# Reshaping an antibody interface against a RelE/ParE family protein

How can an antibody cover a surface where greasy side chains lie among acids and amides? Nonpolar patches reward close packing, whereas polar groups need new partners when they lose their water. This site on the Capnocytophaga plasmid stabilization system protein, of the RelE/ParE family, posed both problems.

Target sequence: MSFSLIFHPRAEKELNDIIDYYNVFRENLGFEAYNEIVDYIETLKDFSFVVPKKYEEVRIFFTKRFHFGIHYIVLEELSEVIIIAIINTKQQIKEHQIFNRISDIKD

Starting antibody Fv: VH: EVQLVESGGGLVQPGGSLRLSCAASGFNLGIYSMNWVRQAPGKGLEWVGEIANKEYSYTTHYAESVKGRFTISRDDSKNSLYLQMNSLKTEDTAVYYCARDPRLFRMRDHQLADLDPWGQGTTVTVSS VL: DIVMTQTPLSLSVTPGQPASISCKSSQSLLLRVFFTLLNWVLQKPGQSPQRLIYEASLRASGVPDRFSGSGSGTDFTLKISRVEAEDVGVYYCMQGLSPVTFGQGTKLEIK

This is the structural model for those sequences.
Amino acid sequence: MSFSLIFHPRAEKELNDIIDYYNVFRENLGFEAYNEIVDYIETLKDFSFVVPKKYEEVRIFFTKRFHFGIHYIVLEELSEVIIIAIINTKQQIKEHQIFNRISDIKD
Amino acid sequence: EVQLVESGGGLVQPGGSLRLSCAASGFNLGIYSMNWVRQAPGKGLEWVGEIANKEYSYTTHYAESVKGRFTISRDDSKNSLYLQMNSLKTEDTAVYYCARDPRLFRMRDHQLADLDPWGQGTTVTVSS
Amino acid sequence: DIVMTQTPLSLSVTPGQPASISCKSSQSLLLRVFFTLLNWVLQKPGQSPQRLIYEASLRASGVPDRFSGSGSGTDFTLKISRVEAEDVGVYYCMQGLSPVTFGQGTKLEIK
């Protein structure tokens, strides 16, 4: 079963910020980070349920080289995965901020 | 520093052709969809077209006013975007801007466009 | 194509006073409850355009907090709480749903 991927605007901004951050240190390092993160996200089309829920309905898939947590939810009835945050694993996670992003999806 | 610089503008006769280039620096062009926007003298902004990144198969879309006459291409290895303009008309006289779409992801049914940054512009004059 | 209608087309504002610009779209720009595909672009005299507001209400990097965007669906507003001399230029709303279209522009002048 293949799910459609949807990106919350804030998760997209975080990925752009990650790209910009790594490019400060070395040309094309941001591109390498982008490629790893996108490759991990693409696997969620087929494997979104393999990762257990971490808090509320949110699951976190961790990248290995660049150490990011990909926070997402699964809308099973719509066959959709919504990427709601991309946060460095060493950063303090403020669950209430991510929870507010989920409330935007409740229509 | 993130920057886009257009070049290749000039004076050309109606029916002629011109090729514009846009050089990106400070970021990897290949990550992003890219756009051309133009502004006729004393007028507002008019979107010309877009080209998607490799993830979205480099698909292109054009405004009706230029469809069939203009072709957008890119060379990600040179960090460059191009606009080939054929069968030019006097109404194509404008400053041409390239602009990056910072949106990294698209939905199939919709083009989720945004434009940041914009280049400095290059002037195309189509006149006898 | 989605038609974007700006009002007013011209503003003359005393420095320090507020300004407000309206933009109406011919169809809703809300997609999937959390995408609002309305941007504001400023073109200062003699300069290329620059992104001011995206997603109807989010300020681009470096944009002062005296600029704010609001609205949803088809009705959108850009507000400047206190106009400064550097704010002169032409303001465009832009929809990004497809194909990209711009409003006619609103020229802001200091007077």

All structures and effects described here were predicted by a model, and none was tested experimentally. Antibody residues carry H: for the heavy chain or L: for the light chain, and unprefixed residues belong to the target. Numbering is sequential along each chain.

At the start, CDR-H3 lay against the target helix bearing Glu12, Leu15 and Asn16. CDR-H1 reached Ile19, Phe31 and Tyr34, while CDR-L1 covered Ile6 and Pro9 and paired with Glu80.

## Variant 1: H:p.Tyr32Arg, H:p.Leu104Ile and L:p.Phe34Val

Our model estimated that these changes greatly diminished binding relative to the start. H:Tyr32 had hydrogen-bonded to Asn16, H:Leu104 had rested against Glu12, Leu15 and Asn16, and L:Phe34 had covered a patch including Ile6, Pro9 and Ile105. The variant could not be placed reliably, so its contacts were unknown and no single change could be blamed.

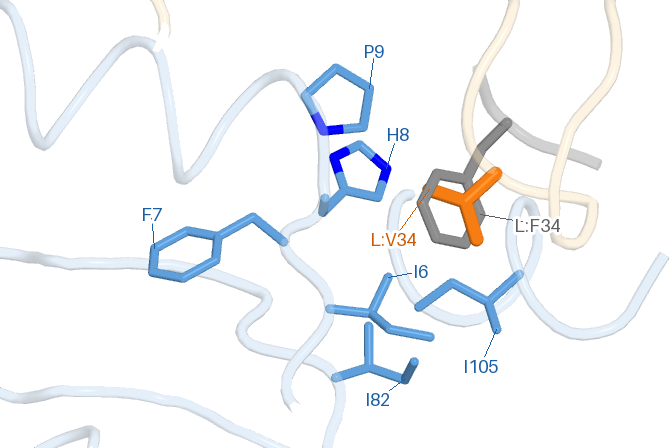
L:p.Phe34Val, with the old side chain gray, the new one orange, and target residues including Ile6, His8, Pro9 and Ile105 blue. Only one of the repeated predictions is pictured each time, with dashes for its possible hydrogen bonds; the text follows the consensus of the predictions, so the two can differ.

## Variant 2: H:p.Gly26Glu, H:p.Arg103Glu and L:p.Arg32Lys

Carrying these changes, the antibody was probably a much weaker binder than the running best, still the starting design. H:Arg103 had formed a salt bridge with Glu12, as had L:Arg32 with Glu80, while H:Gly26 had no stable contact. No dependable pose emerged. Putting an acid opposite Glu12 plausibly caused repulsion, but that change was not isolated.

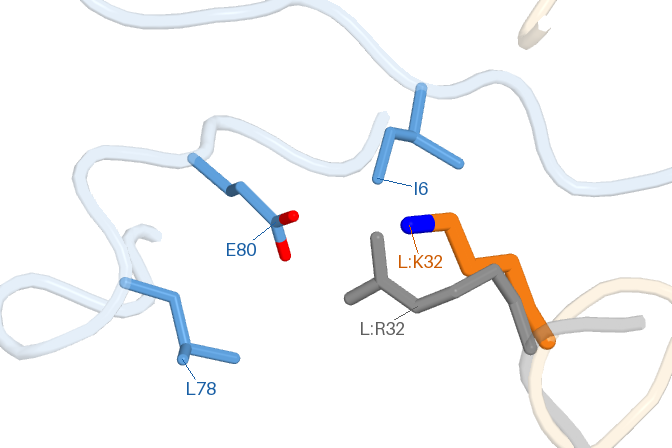
L:p.Arg32Lys, overlaid on the earlier design's pose, near target Ile6, Leu78 and Glu80.

## Variant 3: H:p.Tyr32Gln, H:p.Arg103His and H:p.Leu104His

The call for this trio was that predicted binding fell sharply. The original residues had all engaged the helix from Glu12 to Asn16, and the model could not settle on a new arrangement. Histidine is mostly uncharged at neutral pH and more polar than leucine, so it may have replaced neither the salt bridge nor the nonpolar packing.

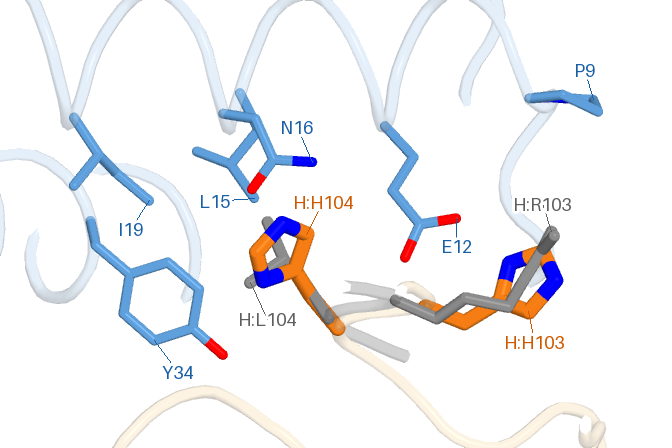
H:p.Leu104His and H:p.Arg103His near target Glu12, Leu15 and Asn16.

## Variant 4: H:p.Gly26Glu

The H:p.Gly26Glu variant's engagement with the target likely faded, and the start remained the running best. The glycine had made no lasting contact and the new pose was uncertain, so contacts did not explain the loss. Glycine permits backbone angles that other residues resist, which may have mattered for the shape of CDR-H1.

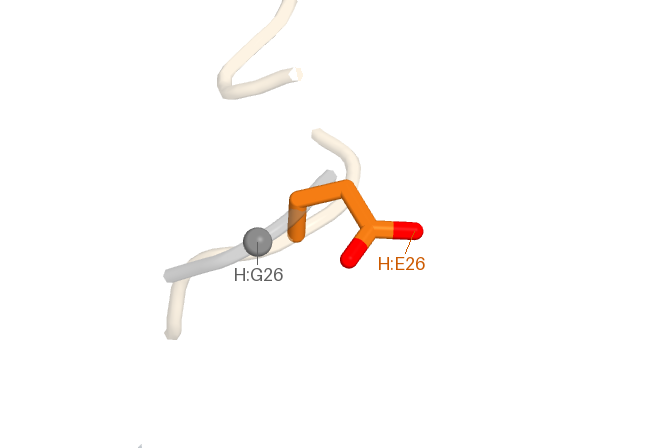
H:p.Gly26Glu, with no target residue near enough to be drawn.

## Variant 5: H:p.Met107Tyr

Our model estimated that H:p.Met107Tyr boosted binding, making this variant the running best. The CDR-H3 methionine had no consistent partner, whereas tyrosine lay against Ile6 on a target strand. Neighboring H:Arg108 gained a salt bridge with Glu80, although L:Phe35 lost touch with Ile6. A rigid ring may have both covered nonpolar surface and steadied the loop.

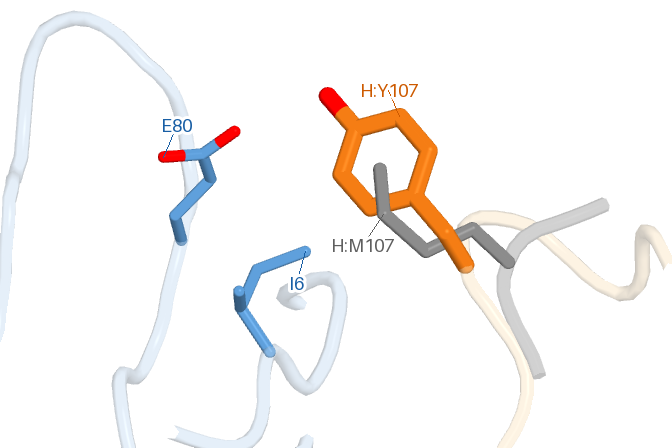
H:p.Met107Tyr beside target Ile6 and Glu80.

## Variant 6: L:p.Phe34Met

With L:p.Phe34Met, the antibody was predicted to bind about as well as the running best, and the change was not kept. Methionine preserved the ring's contacts with Ile6, His8 and Pro9 but missed Ile105, while H:Arg108 gained a hydrogen bond to Ser4. A flexible hydrophobic chain apparently could stand in for the aromatic one.

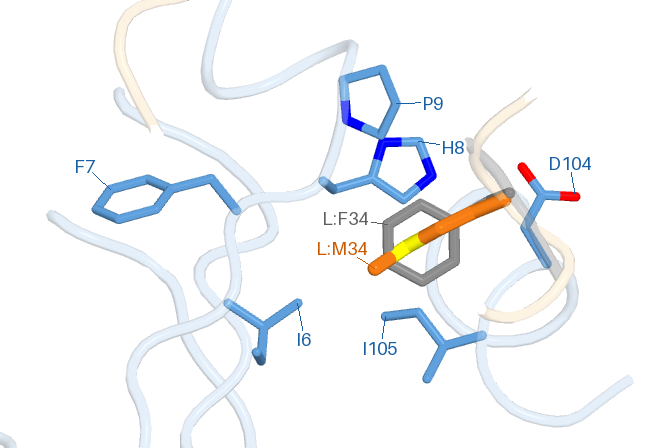
L:p.Phe34Met among target Ile6, His8, Pro9 and Ile105.

## Variant 7: H:p.Pro102Leu

For H:p.Pro102Leu, the call was a large rise in predicted binding, and the change joined H:Tyr107 in the running best. Both proline and leucine hydrogen-bonded to Asn16 through the backbone, and H:Tyr32 actually lost its bond to that residue. The contacts therefore did not account for the gain. Removing proline's constraint may have let CDR-H3 adopt a less strained shape.

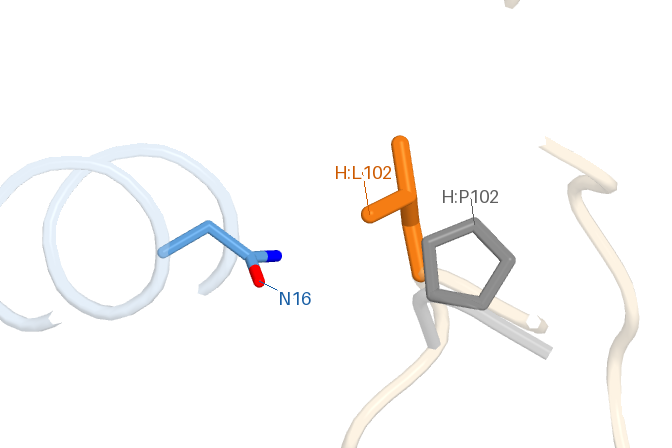
H:p.Pro102Leu beside target Asn16.

## Variant 8: H:p.Glu55Arg, L:p.Val33Lys and L:p.Phe35Ser

This variant's modelled engagement with the target intensified, and all three changes were carried forward. In CDR-H2, H:Glu55 had sat near the similarly charged Glu42. Arginine instead formed a salt bridge with Asp39, hydrogen-bonded to the side chain and backbone of Asn35, and leaned on Tyr34 and Val38.

L:Lys33 exchanged valine's contact with Ile105 for one with Asp104 and a hydrogen bond to the Asp107 backbone. L:Ser35 touched Pro9, as phenylalanine had. Elsewhere, H:Tyr32 regained Asn16, packing against Glu12 passed from H:Leu104 to H:Arg103, and L:Phe34 left Ile6. Better charge matching was a plausible explanation, although no change was tested alone.

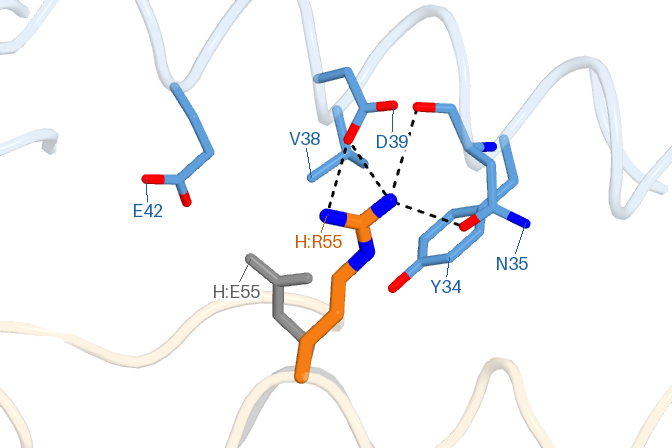
H:p.Glu55Arg facing target Tyr34, Asn35, Val38, Asp39 and Glu42.

## Variant 9: H:p.Ile31Trp, H:p.Arg55Asn and H:p.Leu102Thr

Our model estimated that this combination severely diminished binding, so it was set aside. H:Trp31 kept isoleucine's contacts with Ile19, Phe31 and Tyr34 and added Gly30, and H:Thr102 kept the backbone bond to Asn16. The short, neutral H:Asn55, however, only grazed Tyr34, giving up arginine's network. H:Asn28 also lost target Asn28 and Phe31, and H:Asn53 lost its hydrogen bond to Tyr34. Both the missing charge and crowding by tryptophan could have contributed.

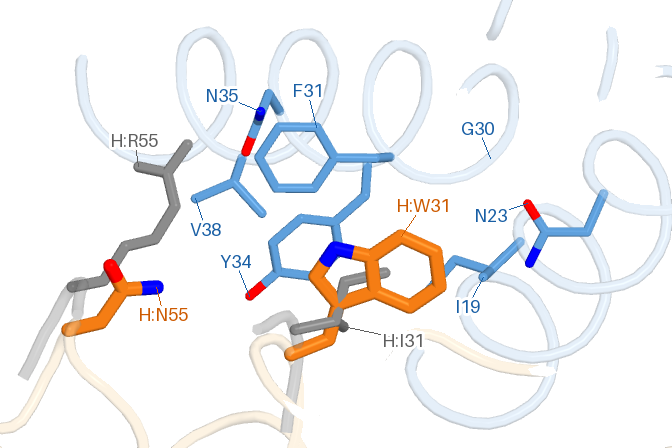
H:p.Ile31Trp and H:p.Arg55Asn near target Ile19, Phe31, Tyr34 and Asn35.

## Variant 10: L:p.Tyr54Val

Carrying L:p.Tyr54Val, the antibody was expected to bind much like the running best, which kept its tyrosine. This framework residue had rested against Lys13, whereas the smaller valine made no persistent contact. H:Leu104 meanwhile recovered its packing against Glu12. The Lys13 contact seemed either minor or readily offset.

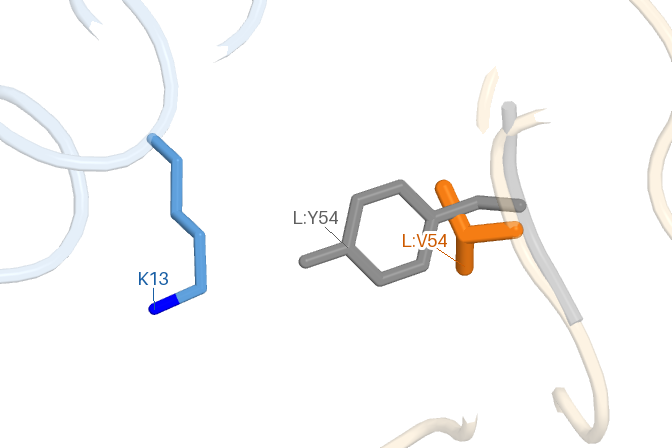
L:p.Tyr54Val near target Lys13.

## Variant 11: H:p.Tyr32Leu

The call for H:p.Tyr32Leu was that computed binding was far down, and tyrosine stayed. Leucine has no hydroxyl to continue the hydrogen bond to Asn16, and it found no other stable contact. Yet variant 7 had improved while losing that same bond, so the aromatic ring may also have mattered, perhaps by supporting nearby loops.

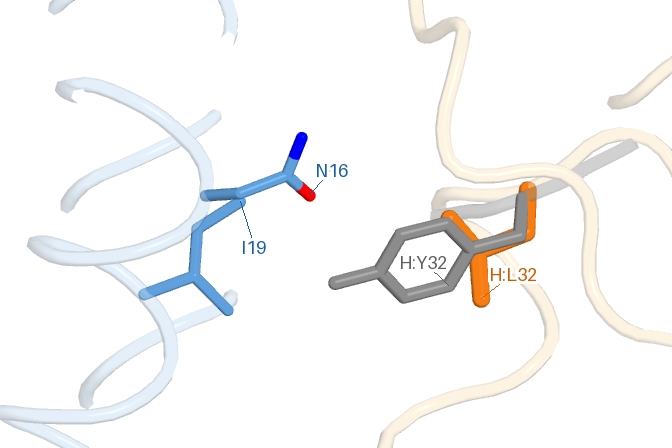
H:p.Tyr32Leu near target Asn16 and Ile19.

## Variant 12: H:p.Asn28Thr, H:p.Phe105Thr and L:p.Arg32Phe

This variant's predicted engagement faded, leaving the running best unchanged. H:Thr28 still touched Phe31 but lost the hydrogen bond to target Asn28. H:Phe105 had spanned Phe7, Glu12, Leu15 and Val38, with a backbone bond to Glu12, whereas threonine reached only Phe7. L:Phe32 traded the Glu80 salt bridge for packing across Ile6, Leu75, Leu78, Glu80 and Ile82.

Among other shifts, H:Tyr56 bonded to Glu42 and H:Tyr107 to Glu80, while L:Lys33 released Asp107. The new contacts apparently did not repay the losses.

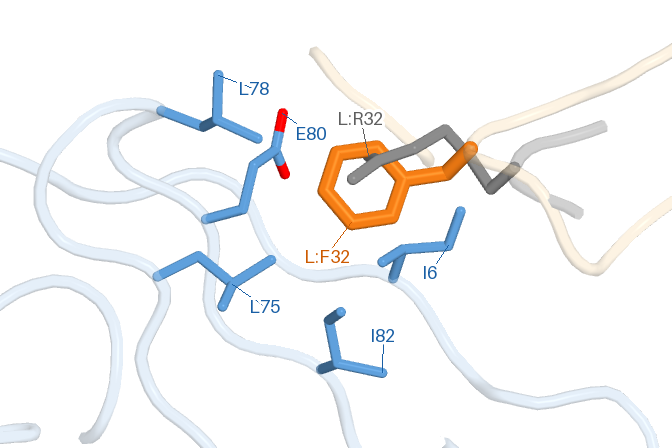
L:p.Arg32Phe against target Ile6, Leu75, Leu78, Glu80 and Ile82.

## Variant 13: H:p.Tyr107Leu

Our model estimated that H:p.Tyr107Leu diminished binding, and it was not adopted. Leucine still met Ile6, and H:Arg55 added a hydrogen bond to Tyr34, but the salt bridge from H:Arg108 to Glu80 disappeared. That bridge had arrived with tyrosine in variant 5 and was absent with methionine or leucine, suggesting that tyrosine helped position its neighbor.

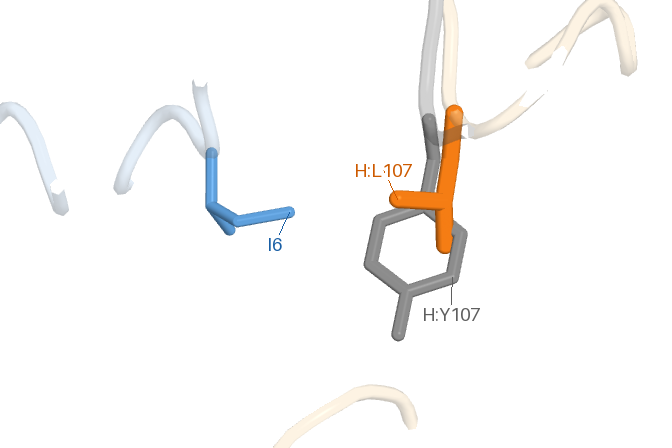
H:p.Tyr107Leu beside target Ile6.

## Variant 14: H:p.Arg55Trp, H:p.Arg103Asn and L:p.Phe34Ser

With these changes, the antibody was predicted to be a far weaker binder than the running best, and none was kept. H:Trp55 lay against Leu5, Phe7, Val38 and Glu42 and hydrogen-bonded to Glu42, but abandoned Asn35 and Asp39. H:Asn103 touched Glu12 without a salt bridge. L:Ser34 merely brushed His8 and Pro9 and missed Ile105, while L:Ser35 and L:Glu55 both left Pro9. Losing charge pairs and light-chain coverage together probably outweighed the tryptophan's packing.

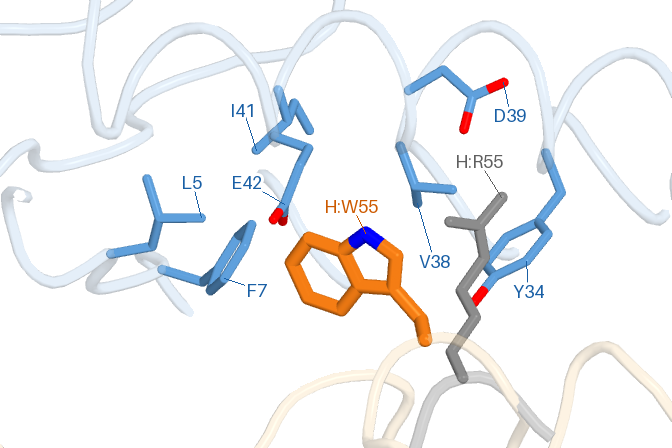
H:p.Arg55Trp among target Leu5, Phe7, Val38, Asp39 and Glu42.

## Variant 15: H:p.Asn28Trp, L:p.Arg32Phe and L:p.Ser35Leu

The call for this set was a steep drop in predicted binding, so the running best stood. H:Trp28 retained Phe31 but not the bond to target Asn28. L:Phe32 touched Ile6 and Glu80 in place of the salt bridge, and L:Leu35 met Pro9 as serine had. H:Tyr107 gained packing and a hydrogen bond with Glu80, but H:Leu104 no longer pressed against Asn16, nor H:Phe105 against Glu12, and L:Lys33 lost its bond to Asp107. The added bulk may have disturbed the fit while removing polar partners.

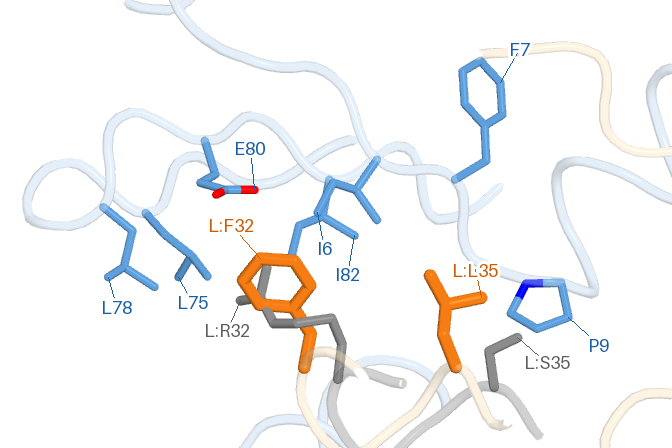
L:p.Arg32Phe and L:p.Ser35Leu near target Ile6, Pro9 and Glu80.

## The resulting design

The overall best was variant 8, predicted to bind far better than the start and modelled with a confident interface. It carried H:p.Met107Tyr, H:p.Pro102Leu, H:p.Glu55Arg, L:p.Val33Lys and L:p.Phe35Ser.

Final antibody Fv: VH: EVQLVESGGGLVQPGGSLRLSCAASGFNLGIYSMNWVRQAPGKGLEWVGEIANKRYSYTTHYAESVKGRFTISRDDSKNSLYLQMNSLKTEDTAVYYCARDLRLFRYRDHQLADLDPWGQGTTVTVSS VL: DIVMTQTPLSLSVTPGQPASISCKSSQSLLLRKFSTLLNWVLQKPGQSPQRLIYEASLRASGVPDRFSGSGSGTDFTLKISRVEAEDVGVYYCMQGLSPVTFGQGTKLEIK

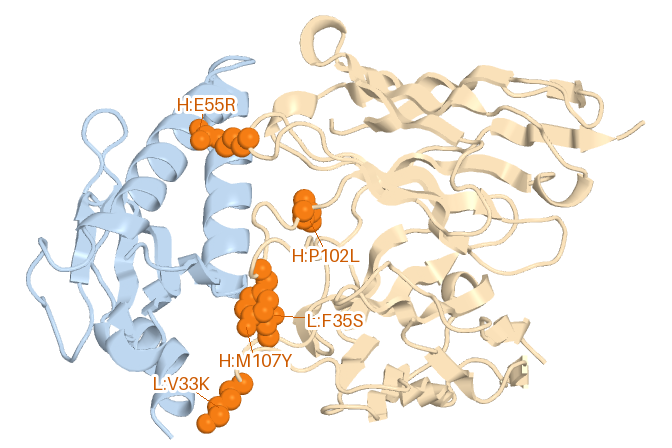
The whole final complex, with the target pale blue, the antibody pale orange, and side chains differing from the start as orange spheres.

## What this target wanted from a binder

The predictions favored an interface centered on CDR-H3, with H:Arg103 paired to Glu12 and the hydrophobic H:Leu104 and H:Phe105 gathered around Leu15. Single changes gave the clearest preferences: leucine over proline at H:102, tyrosine at H:107 beside Ile6, tyrosine at H:32 facing Asn16, and glycine over glutamate at H:26.

Around that core, they favored positive side chains near the target's acids, with H:Arg55 at Asp39, H:Arg108 and L:Arg32 at Glu80, and L:Lys33 near Asp104 and Asp107. Support for these, and for the small amide of H:Asn28, came from contacts and combined changes and was less certain. Either phenylalanine or methionine at L:34 served to cover His8 and Pro9, and L:54 tolerated valine.

The predictions disfavored designs that set acid against acid, shrank the large hydrophobic side chains at H:105 or L:34, or exchanged salt bridges and hydrogen bonds for aromatic bulk.